# Designing a minibinder for ribosomal protein bL17

The target is large ribosomal subunit protein bL17 from Anaerolineae.

Target sequence: MRHRVAGKKLNRSGGHRRALLRNLVSELIRHERIKTTEAKARAVRPMAERLVTKARKAQAERVVELAKQRDVRRLSAWFNAKRAGQLIELVEQGDEEGLGRMAQELALHARRQVLATLTDRGLVRKLVEEIAPRYIDRPGGYTRIIKLGPRKGDAAPMAILELVE

Starting binder sequence: EEDYSPADEAYVARFDAAWEAAAELFIEQGGEISDDDDFDEDDVEFFEFVFEYLDRNFDFDDDDFDDE

In silico complex, binder last:
Amino acid sequence: MRHRVAGKKLNRSGGHRRALLRNLVSELIRHERIKTTEAKARAVRPMAERLVTKARKAQAERVVELAKQRDVRRLSAWFNAKRAGQLIELVEQGDEEGLGRMAQELALHARRQVLATLTDRGLVRKLVEEIAPRYIDRPGGYTRIIKLGPRKGDAAPMAILELVE
Amino acid sequence: EEDYSPADEAYVARFDAAWEAAAELFIEQGGEISDDDDFDEDDVEFFEFVFEYLDRNFDFDDDDFDDE
């Protein structure tokens, strides 16, 4: 049974919720597999998925490859139509330096988005450099929940939340 | 990179401020946010509201950033 604060009272509860979510997501990134309640796994999963998606955008060399392949669809999905067009225009102009620079700027932006969520540079590094490359061509579904059944004591439904192979 | 740049610190502060703004808006619209040390499926509504808010009002891809 959860204790809920009435909606007119505490905006600090939003920051507390952010901290709790951040801590659990950080543990997932650190260990790649965590045991927690089923409820916590389901609540944190969307943020974990969003973080992997953002970290994929930080793969600057892949962005350059997609632009050279004229893969408008994938670039538009990762960023938007404007950015996809800009990247491809640089390829059409033969502007290799400009293409590389834009890809690095997009990667820096993505790293900052991840940093704002995790706030731990070591975890950001692991997510961007170790974890996200595993999923570079996967459009989603980076996590899995495995039900374990009730724990002793309060019989809370337990689960494993883990990164997918 | 070992140190956060001033731009990194500013971005993180803006993100935290945007999160708090979303939380206030959620409450103004009648939402409820728990203050206990645990969370569950009831928090999903809040988190989804916040992420939608951030996507629309903070994480614009157009013209958002340079690394200067």
């Amino acid at each position: 049974m959860r204790h809920r604060v009435a909606g007119k009272k505490l905006n600090r509860s939003g920051g507390h919720r952010r901290a709790l979510l951040r801590n659990l997501v950080s543990e997932l990134i650190r260990h790649e597999r965590i045991k927690t309640t089923e409820a916590k796994a389901r609540a944190v999963r969307p943020m974990a998925e969003r973080l992997v998606t953002k970290a994929r955008k930080a793969q600057a060399e892949r962005v350059v490859e997609l632009a050279k392949q004229r893969d408008v669809r994938r670039l538009s999905a990762w960023f938007n139509a404007k950015r996809a067009g800009q990247l491809i225009e640089l390829v059409e102009q033969g502007d290799e330096e400009g293409l590389g620079r834009m890809a690095q700027e997009l990667a820096l932006h993505a790293r900052r988005q991840v940093l704002a969520t995790l706030t731990d540079r070591g975890l950001v590094r692991k997510l961007v450099e170790e974890i996200a490359p595993r999923y570079i061509d996967r459009p989603g579904g980076y996590t899995r929940i495995i039900k374990l059944g009730p724990r002793k004591g309060d019989a809370a439904p337990m689960a494993i939340l883990e990164l997918v192979e | 990179e070992e140190d956060y740049s001033p731009a990194d610190e500013a971005y993180v502060a803006r993100f935290d401020a945007a999160w708090e703004a979303a939380a206030e808006l959620f409450i103004e619209q009648g939402g409820e946010i728990s203050d206990d040390d645990d969370f569950d499926e009831d928090d999903v509504e809040f988190f989804e509201f916040v992420f939608e808010y951030l996507d629309r009002n903070f994480d614009f891809d157009d013209d958002d950033f340079d690394d200067e």

All structures and binding outcomes here are computed predictions, and none has been measured in an experiment.

## The edge of helix 1 and the binder's tail

Q: The starting design is our first reference. Its Ile27, in helix 1, only grazes target Leu10. What happens to binding if we go with Ile27Gln?

A: Nothing really; predicted binding is roughly unchanged. The glutamine rests against target Arg12 and hydrogen-bonds to its backbone, while binder Trp19 loses touch with target Met47. Gain and loss may cancel, and the reference keeps Ile27.

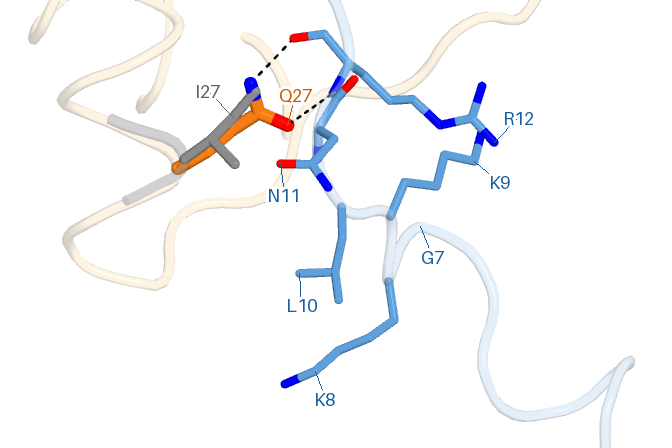
Ile27Gln, with the old side chain in gray, the new one in orange, and target Gly7, Lys8, Lys9, Leu10, Asn11 and Arg12 in blue. Dashes in these pictures mark polar contacts in a single prediction; the discussion ignores those that don't recur across predictions.

Q: Glu68, at the binder's C-terminus, has no lasting contact with the target. Any binding penalty from Glu68Gln?

A: None is predicted, and no bonus either. The glutamine finds no partner, so the charge here probably matters little. The reference stays.

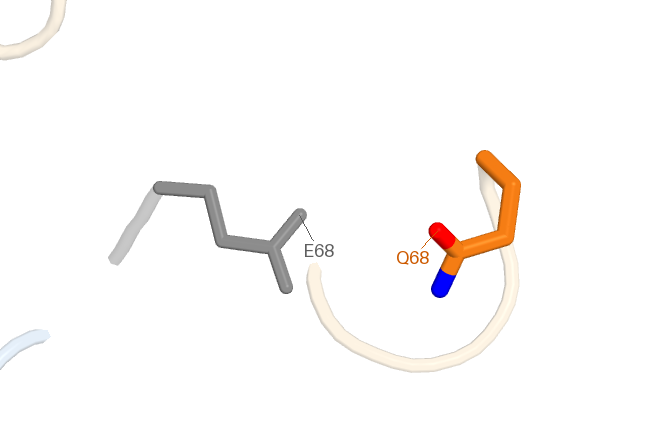
Glu68Gln, with the old binder laid onto the new pose and no target residue near enough to draw.

## Helix 2

Q: Binder Asp43 forms a salt bridge with target Arg17. Is Asp43Val expected to be affinity-enhancing or affinity-reducing?

A: Expected to be reducing, so Asp43 stays. Valine still touches target Arg17 but cannot pair with its charge, which is the likely cost. Other polar links also go, including the salt bridge from binder Asp38 to target Lys40.

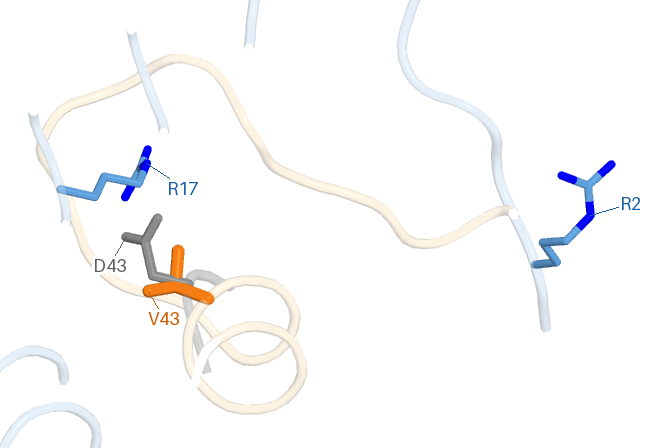
Asp43Val beside target Arg2 and Arg17.

Q: Binder Phe51 lies against target Met47 and Arg50, and its backbone hydrogen-bonds to that arginine. Does Phe51Val make this a better binder?

A: Yes, by prediction it does, and this becomes the reference. Valine gives up the hydrogen bond but keeps both neighbors and adds target Pro46. A smaller hydrophobic side chain may sit more easily against this target helix. Contacts shift farther away too, with binder Tyr11 gaining a hydrogen bond to target His109.

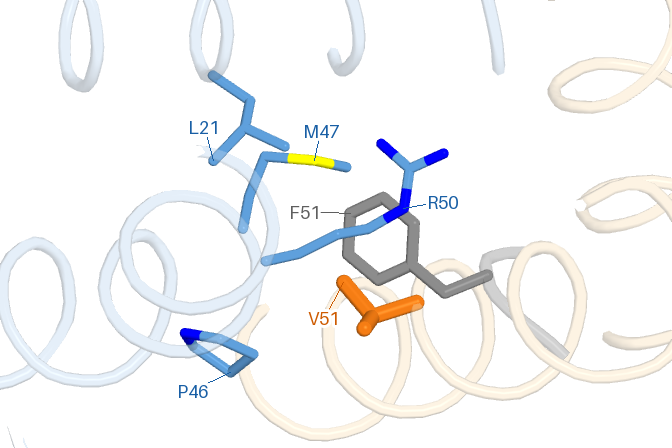
Phe51Val beside target Leu21, Pro46, Met47 and Arg50.

## Along helix 1

Q: Binder Val12 touches target Ala116 and Thr119. Binder Trp19 contacts target Gly14, Arg17, Arg18 and Leu21, and hydrogen-bonds to the glycine's backbone. What happens to binding with Val12Met+Trp19Phe?

A: It is predicted to improve, and both changes enter the reference. Met12 keeps valine's partners and also reaches target Leu115, while Phe19 retains only target Arg18. The longer methionine may cover its patch better, or the smaller ring may fit more comfortably; this trial cannot separate the two.

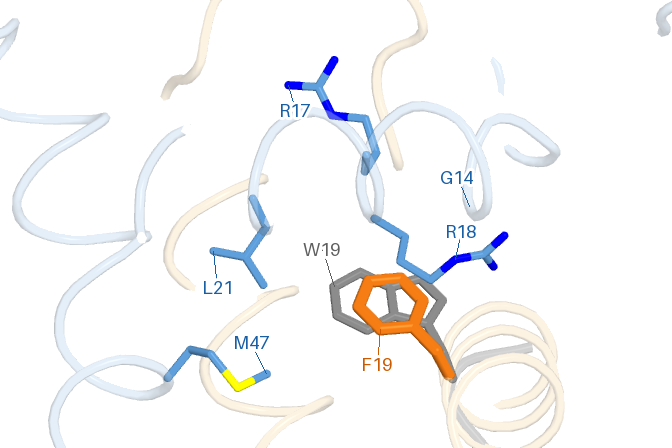
Trp19Phe beside target Gly14, Arg17, Arg18, Leu21 and Met47.

Q: Binder Glu28 makes no consistent contact with the target. Any binding penalty from Glu28Ala?

A: None in the prediction, and no bonus either. Alanine suits a helix, but it likewise stays out of the interface. The reference keeps Glu28.

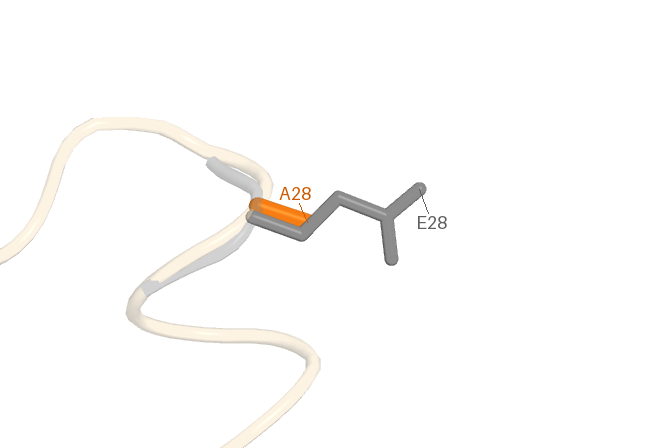
Glu28Ala, with no target residue close enough to show.

Q: Binder Glu20 forms a salt bridge with target Arg18 and a hydrogen bond to the backbone of target Gly15. Is Glu20Asp expected to enhance affinity or reduce it?

A: Expected to do neither, so Glu20 remains. The shorter acid loses the hydrogen bond but preserves the salt bridge, which may be enough here.

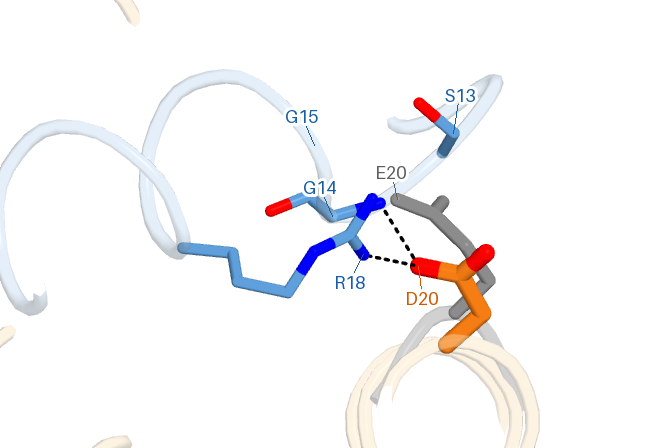
Glu20Asp beside target Ser13, Gly14, Gly15 and Arg18.

## The tail and helix 3

Q: Binder Glu68 still has no stable partner in the current reference. Does Glu68Gln make a better binder in this setting?

A: No, its predicted binding is no different. The glutamine again stays free of the target, and the change is set aside.

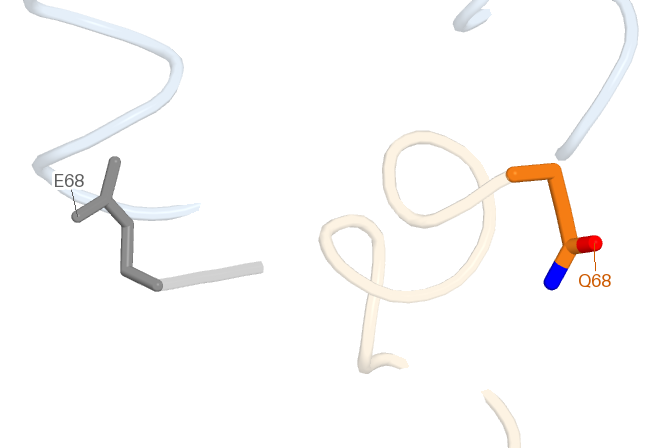
Glu68Gln, with the old binder superimposed on the new pose and no target residue within drawing range.

Q: Binder Phe65, in helix 3, nestles among target Arg83, Glu105, Leu106 and His109. What happens to binding if we go with Phe65Glu?

A: Very little, according to the prediction. Glutamate holds none of those contacts, which suggests that this patch contributes less than its appearance implies. The reference keeps Phe65.

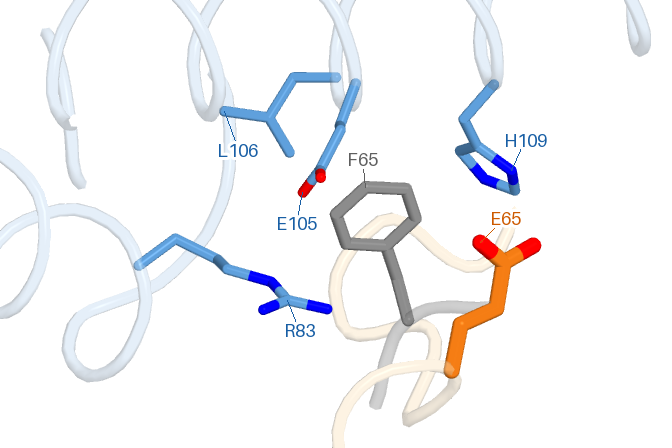
Phe65Glu with target Arg83, Glu105, Leu106 and His109.

## Helix 1 and the acidic loop

Q: Binder Met12 lies across target Leu115, Ala116 and Thr119. Any binding penalty from Met12His?

A: Yes, a predicted penalty, so Met12 stays. Histidine touches the same residues and even adds a hydrogen bond to the backbone of target Leu115. The patch is largely nonpolar, so it may prefer a flexible hydrophobic chain to a polar ring that must shed water to bind.

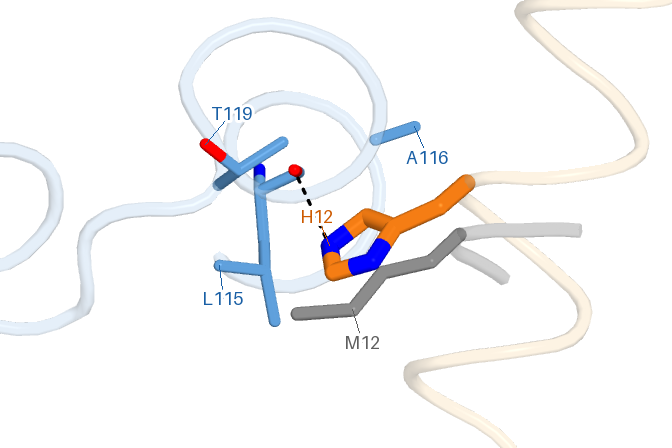
Met12His beside target Leu115, Ala116 and Thr119.

Q: Binder Asp35, in the acidic loop between helices 1 and 2, brushes target Ser13, His16 and Arg17. Is Asp35Ser expected to be affinity-enhancing or affinity-reducing?

A: Expected to be neither, and the reference stands. Serine keeps only a faint contact with target Arg17. The aspartate had no salt bridge to lose, which may explain the tolerance.

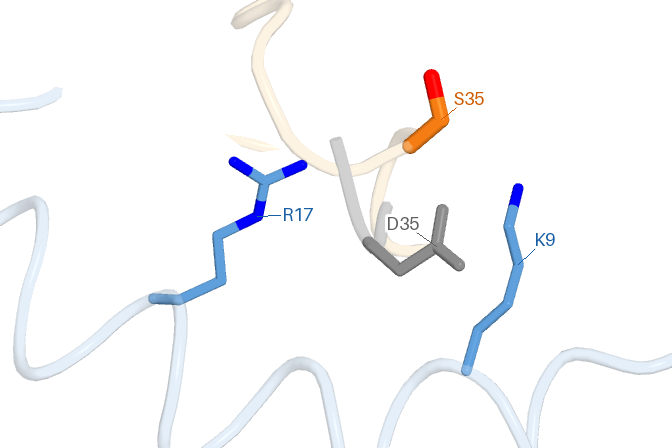
Asp35Ser near target Lys9 and Arg17, with the old binder laid onto the new pose.

Q: Binder Phe19, in helix 1, leans on target Arg18. Does Phe19Leu make this a better binder?

A: No, it is predicted to be a far worse one, and Phe19 stays. Leucine still touches target Arg18, but binder Phe15 and Asp16 no longer pack against that arginine. A flat aromatic ring, which phenylalanine and tryptophan both offer, may organize this cluster, though the contacts alone do not explain so large a drop.

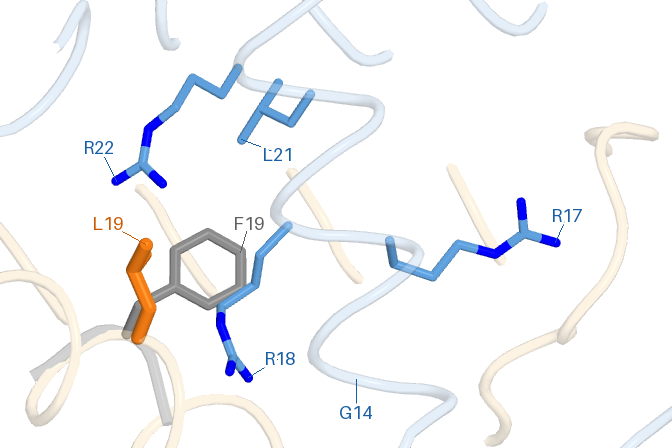
Phe19Leu beside target Gly14, Arg17, Arg18, Leu21 and Arg22.

## Helix 3 and the loop after helix 1

Q: Binder Asp67, in helix 3, has no regular target partner. What happens to binding with Asp67Gln?

A: Modelled binding is roughly unchanged, so Asp67 remains. The glutamine is also unpaired. Binder Asp61 gains salt bridges to target Lys54 and Lys57, without an evident benefit.

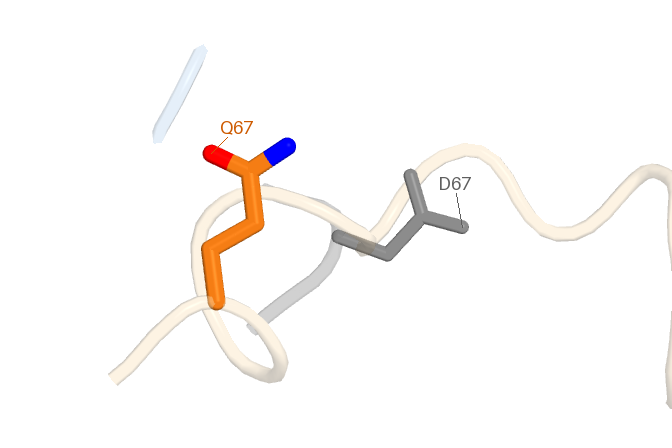
Asp67Gln, with the old binder overlaid on the new pose and no target residue near enough to show.

Q: Glu32, in the binder's loop, makes no persistent target contact. Any binding penalty from Glu32Gln?

A: No penalty is predicted, nor any bonus. The glutamine just skims target Ala6, probably too lightly to matter. The reference is unchanged.

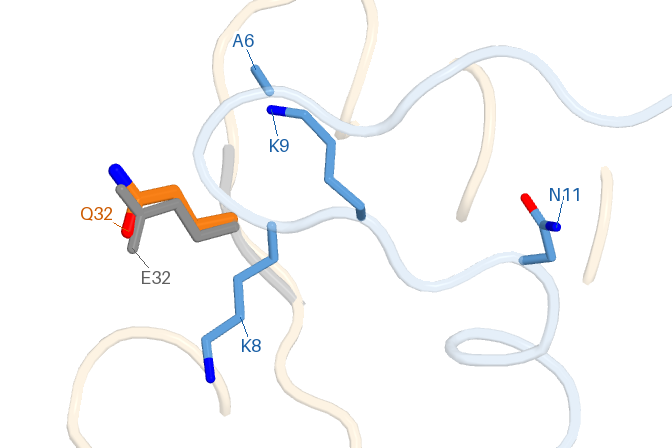
Glu32Gln near target Ala6, Lys8, Lys9 and Asn11.

Q: Binder Phe65 contacts target Arg83, Glu105, Leu106 and His109. Is Phe65Ile expected to raise affinity or lower it?

A: Expected to do neither, and Phe65 is kept. Isoleucine holds all those partners except Arg83. With aromatic, aliphatic and acidic side chains faring alike, this position appears undemanding.

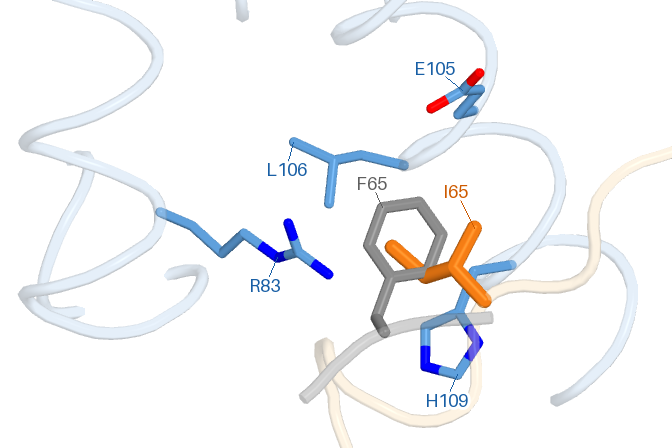
Phe65Ile beside target Arg83, Glu105, Leu106 and His109.

Q: In the binder's loop, Glu32 has no steady partner and Ser34 lightly touches target Ser13 and Arg17. Does Glu32Ser+Ser34Thr make a better binder?

A: No, the prediction is about the same, and neither change is adopted. Ser32 grazes target Arg4, and Thr34 hydrogen-bonds to target Arg17 through both backbone and side chain. Binder Asp36 meanwhile loses its salt bridge to that arginine, so the loop may simply trade one grip for another.

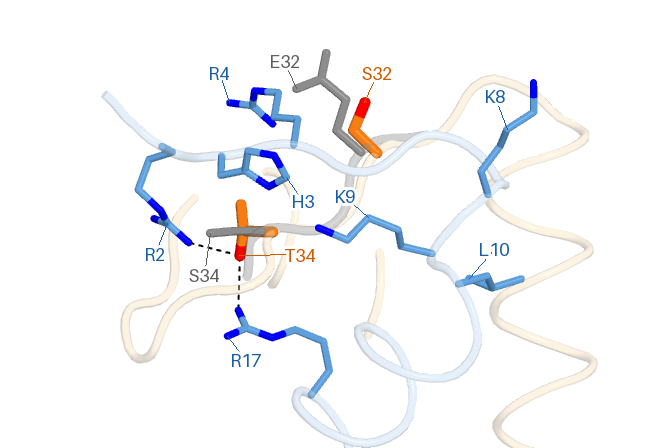
Glu32Ser+Ser34Thr near target Arg2, His3, Arg4, Lys8, Lys9, Leu10 and Arg17.

## Around the target's Asn11–Ser13 loop

Q: In the current reference, binder Ile27 makes only a glancing contact with target Asn11. What happens to binding if we go with Ile27Gln here?

A: It improves in the prediction, giving a new reference. Gln27 lies against target Asn11 and Arg12, hydrogen-bonding to the former and to the latter's backbone. Binder Glu20 also gains a hydrogen bond to target Ser13, and binder Phe19 reaches target Gly14. This change was neutral in the starting design, so the intervening changes may have positioned helix 1 to use the amide more fully.

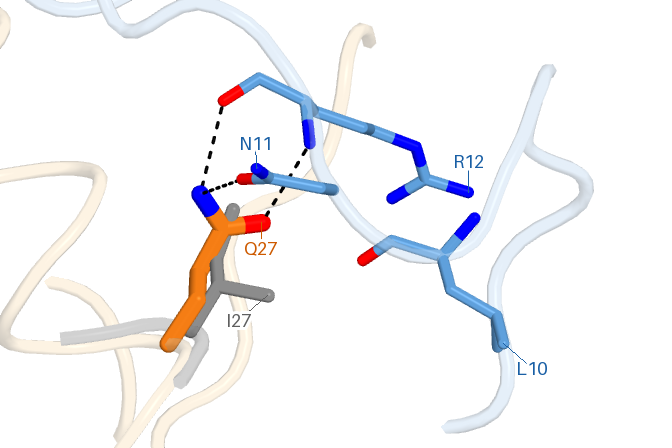
Ile27Gln beside target Leu10, Asn11 and Arg12.

Q: Binder Glu20 now hydrogen-bonds to target Ser13 and the backbone of target Gly14, while binder Asp37 hydrogen-bonds to target His16. Any binding penalty from Glu20Asn+Asp37Tyr?

A: Yes, a penalty is predicted, and both changes are dropped. Asn20 bonds to target Arg18 instead, and Tyr37 bonds to target His16 through its own backbone. Binder Gln27 and Ile33 lose their hydrogen bonds with target Arg12. That loosening, or the loss of acids beside a basic surface, could be responsible, but neither change can be singled out.

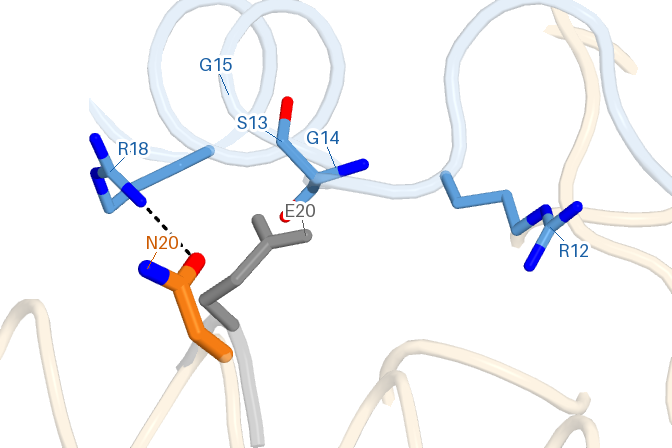
Glu20Asn beside target Arg12, Ser13, Gly14, Gly15 and Arg18.

## The binder's N-terminus

Q: Binder Glu1 scarcely reaches target Arg121. Is Glu1Asp expected to be affinity-enhancing or affinity-reducing?

A: Expected to be neither, so Glu1 stays. The shorter aspartate has no lasting contact, and the original touch probably contributed little.

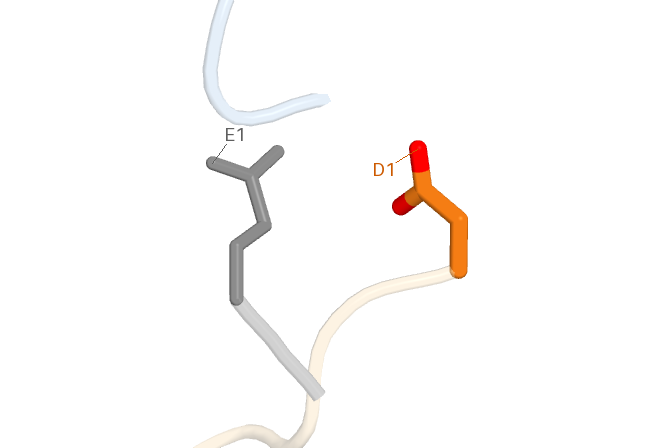
Glu1Asp, with the old binder laid onto the new pose and no target residue close enough to draw.

## The whole interface

The best design carries Val12Met+Trp19Phe+Ile27Gln+Phe51Val. It is predicted to bind far better than the starting design, and its interface is modelled with confidence.

Final binder sequence: EEDYSPADEAYMARFDAAFEAAAELFQEQGGEISDDDDFDEDDVEFFEFVVEYLDRNFDFDDDDFDDE

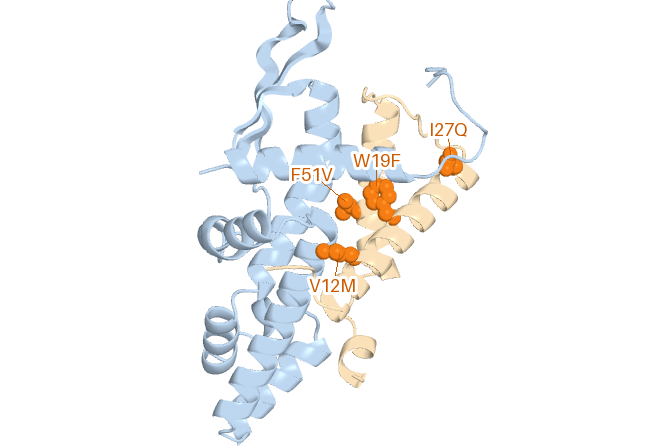
The final complex, with the target in pale blue, the binder in pale orange and side chains that differ from the start as orange spheres.

The predictions favor a binder that combines well-fitted hydrophobic side chains with acids facing the target's basic residues. On binder helix 1, that means methionine at position 12 against target Leu115, Ala116 and Thr119, together with phenylalanine at 19 against target Arg18. On helix 2, a compact valine at 51 suits target Pro46, Met47 and Arg50. With those in place, glutamine at 27 is favored for hydrogen bonding to target Asn11 and Arg12.

Binder Asp43 is best kept acidic to pair with target Arg17. Binder Tyr11, Phe15, Phe39 and Phe47 supply further modelled packing, and binder Asp8, Asp16, Glu41, Asp55 and Asp59 form salt bridges, though no trial tests these positions.

The predictions disfavor leucine at binder position 19 most strongly, and also histidine at 12, valine at 43 and the pair Glu20Asn+Asp37Tyr. They are largely indifferent to the changes tried at the binder's ends, in helix 3 and at positions 28, 32, 34 and 35.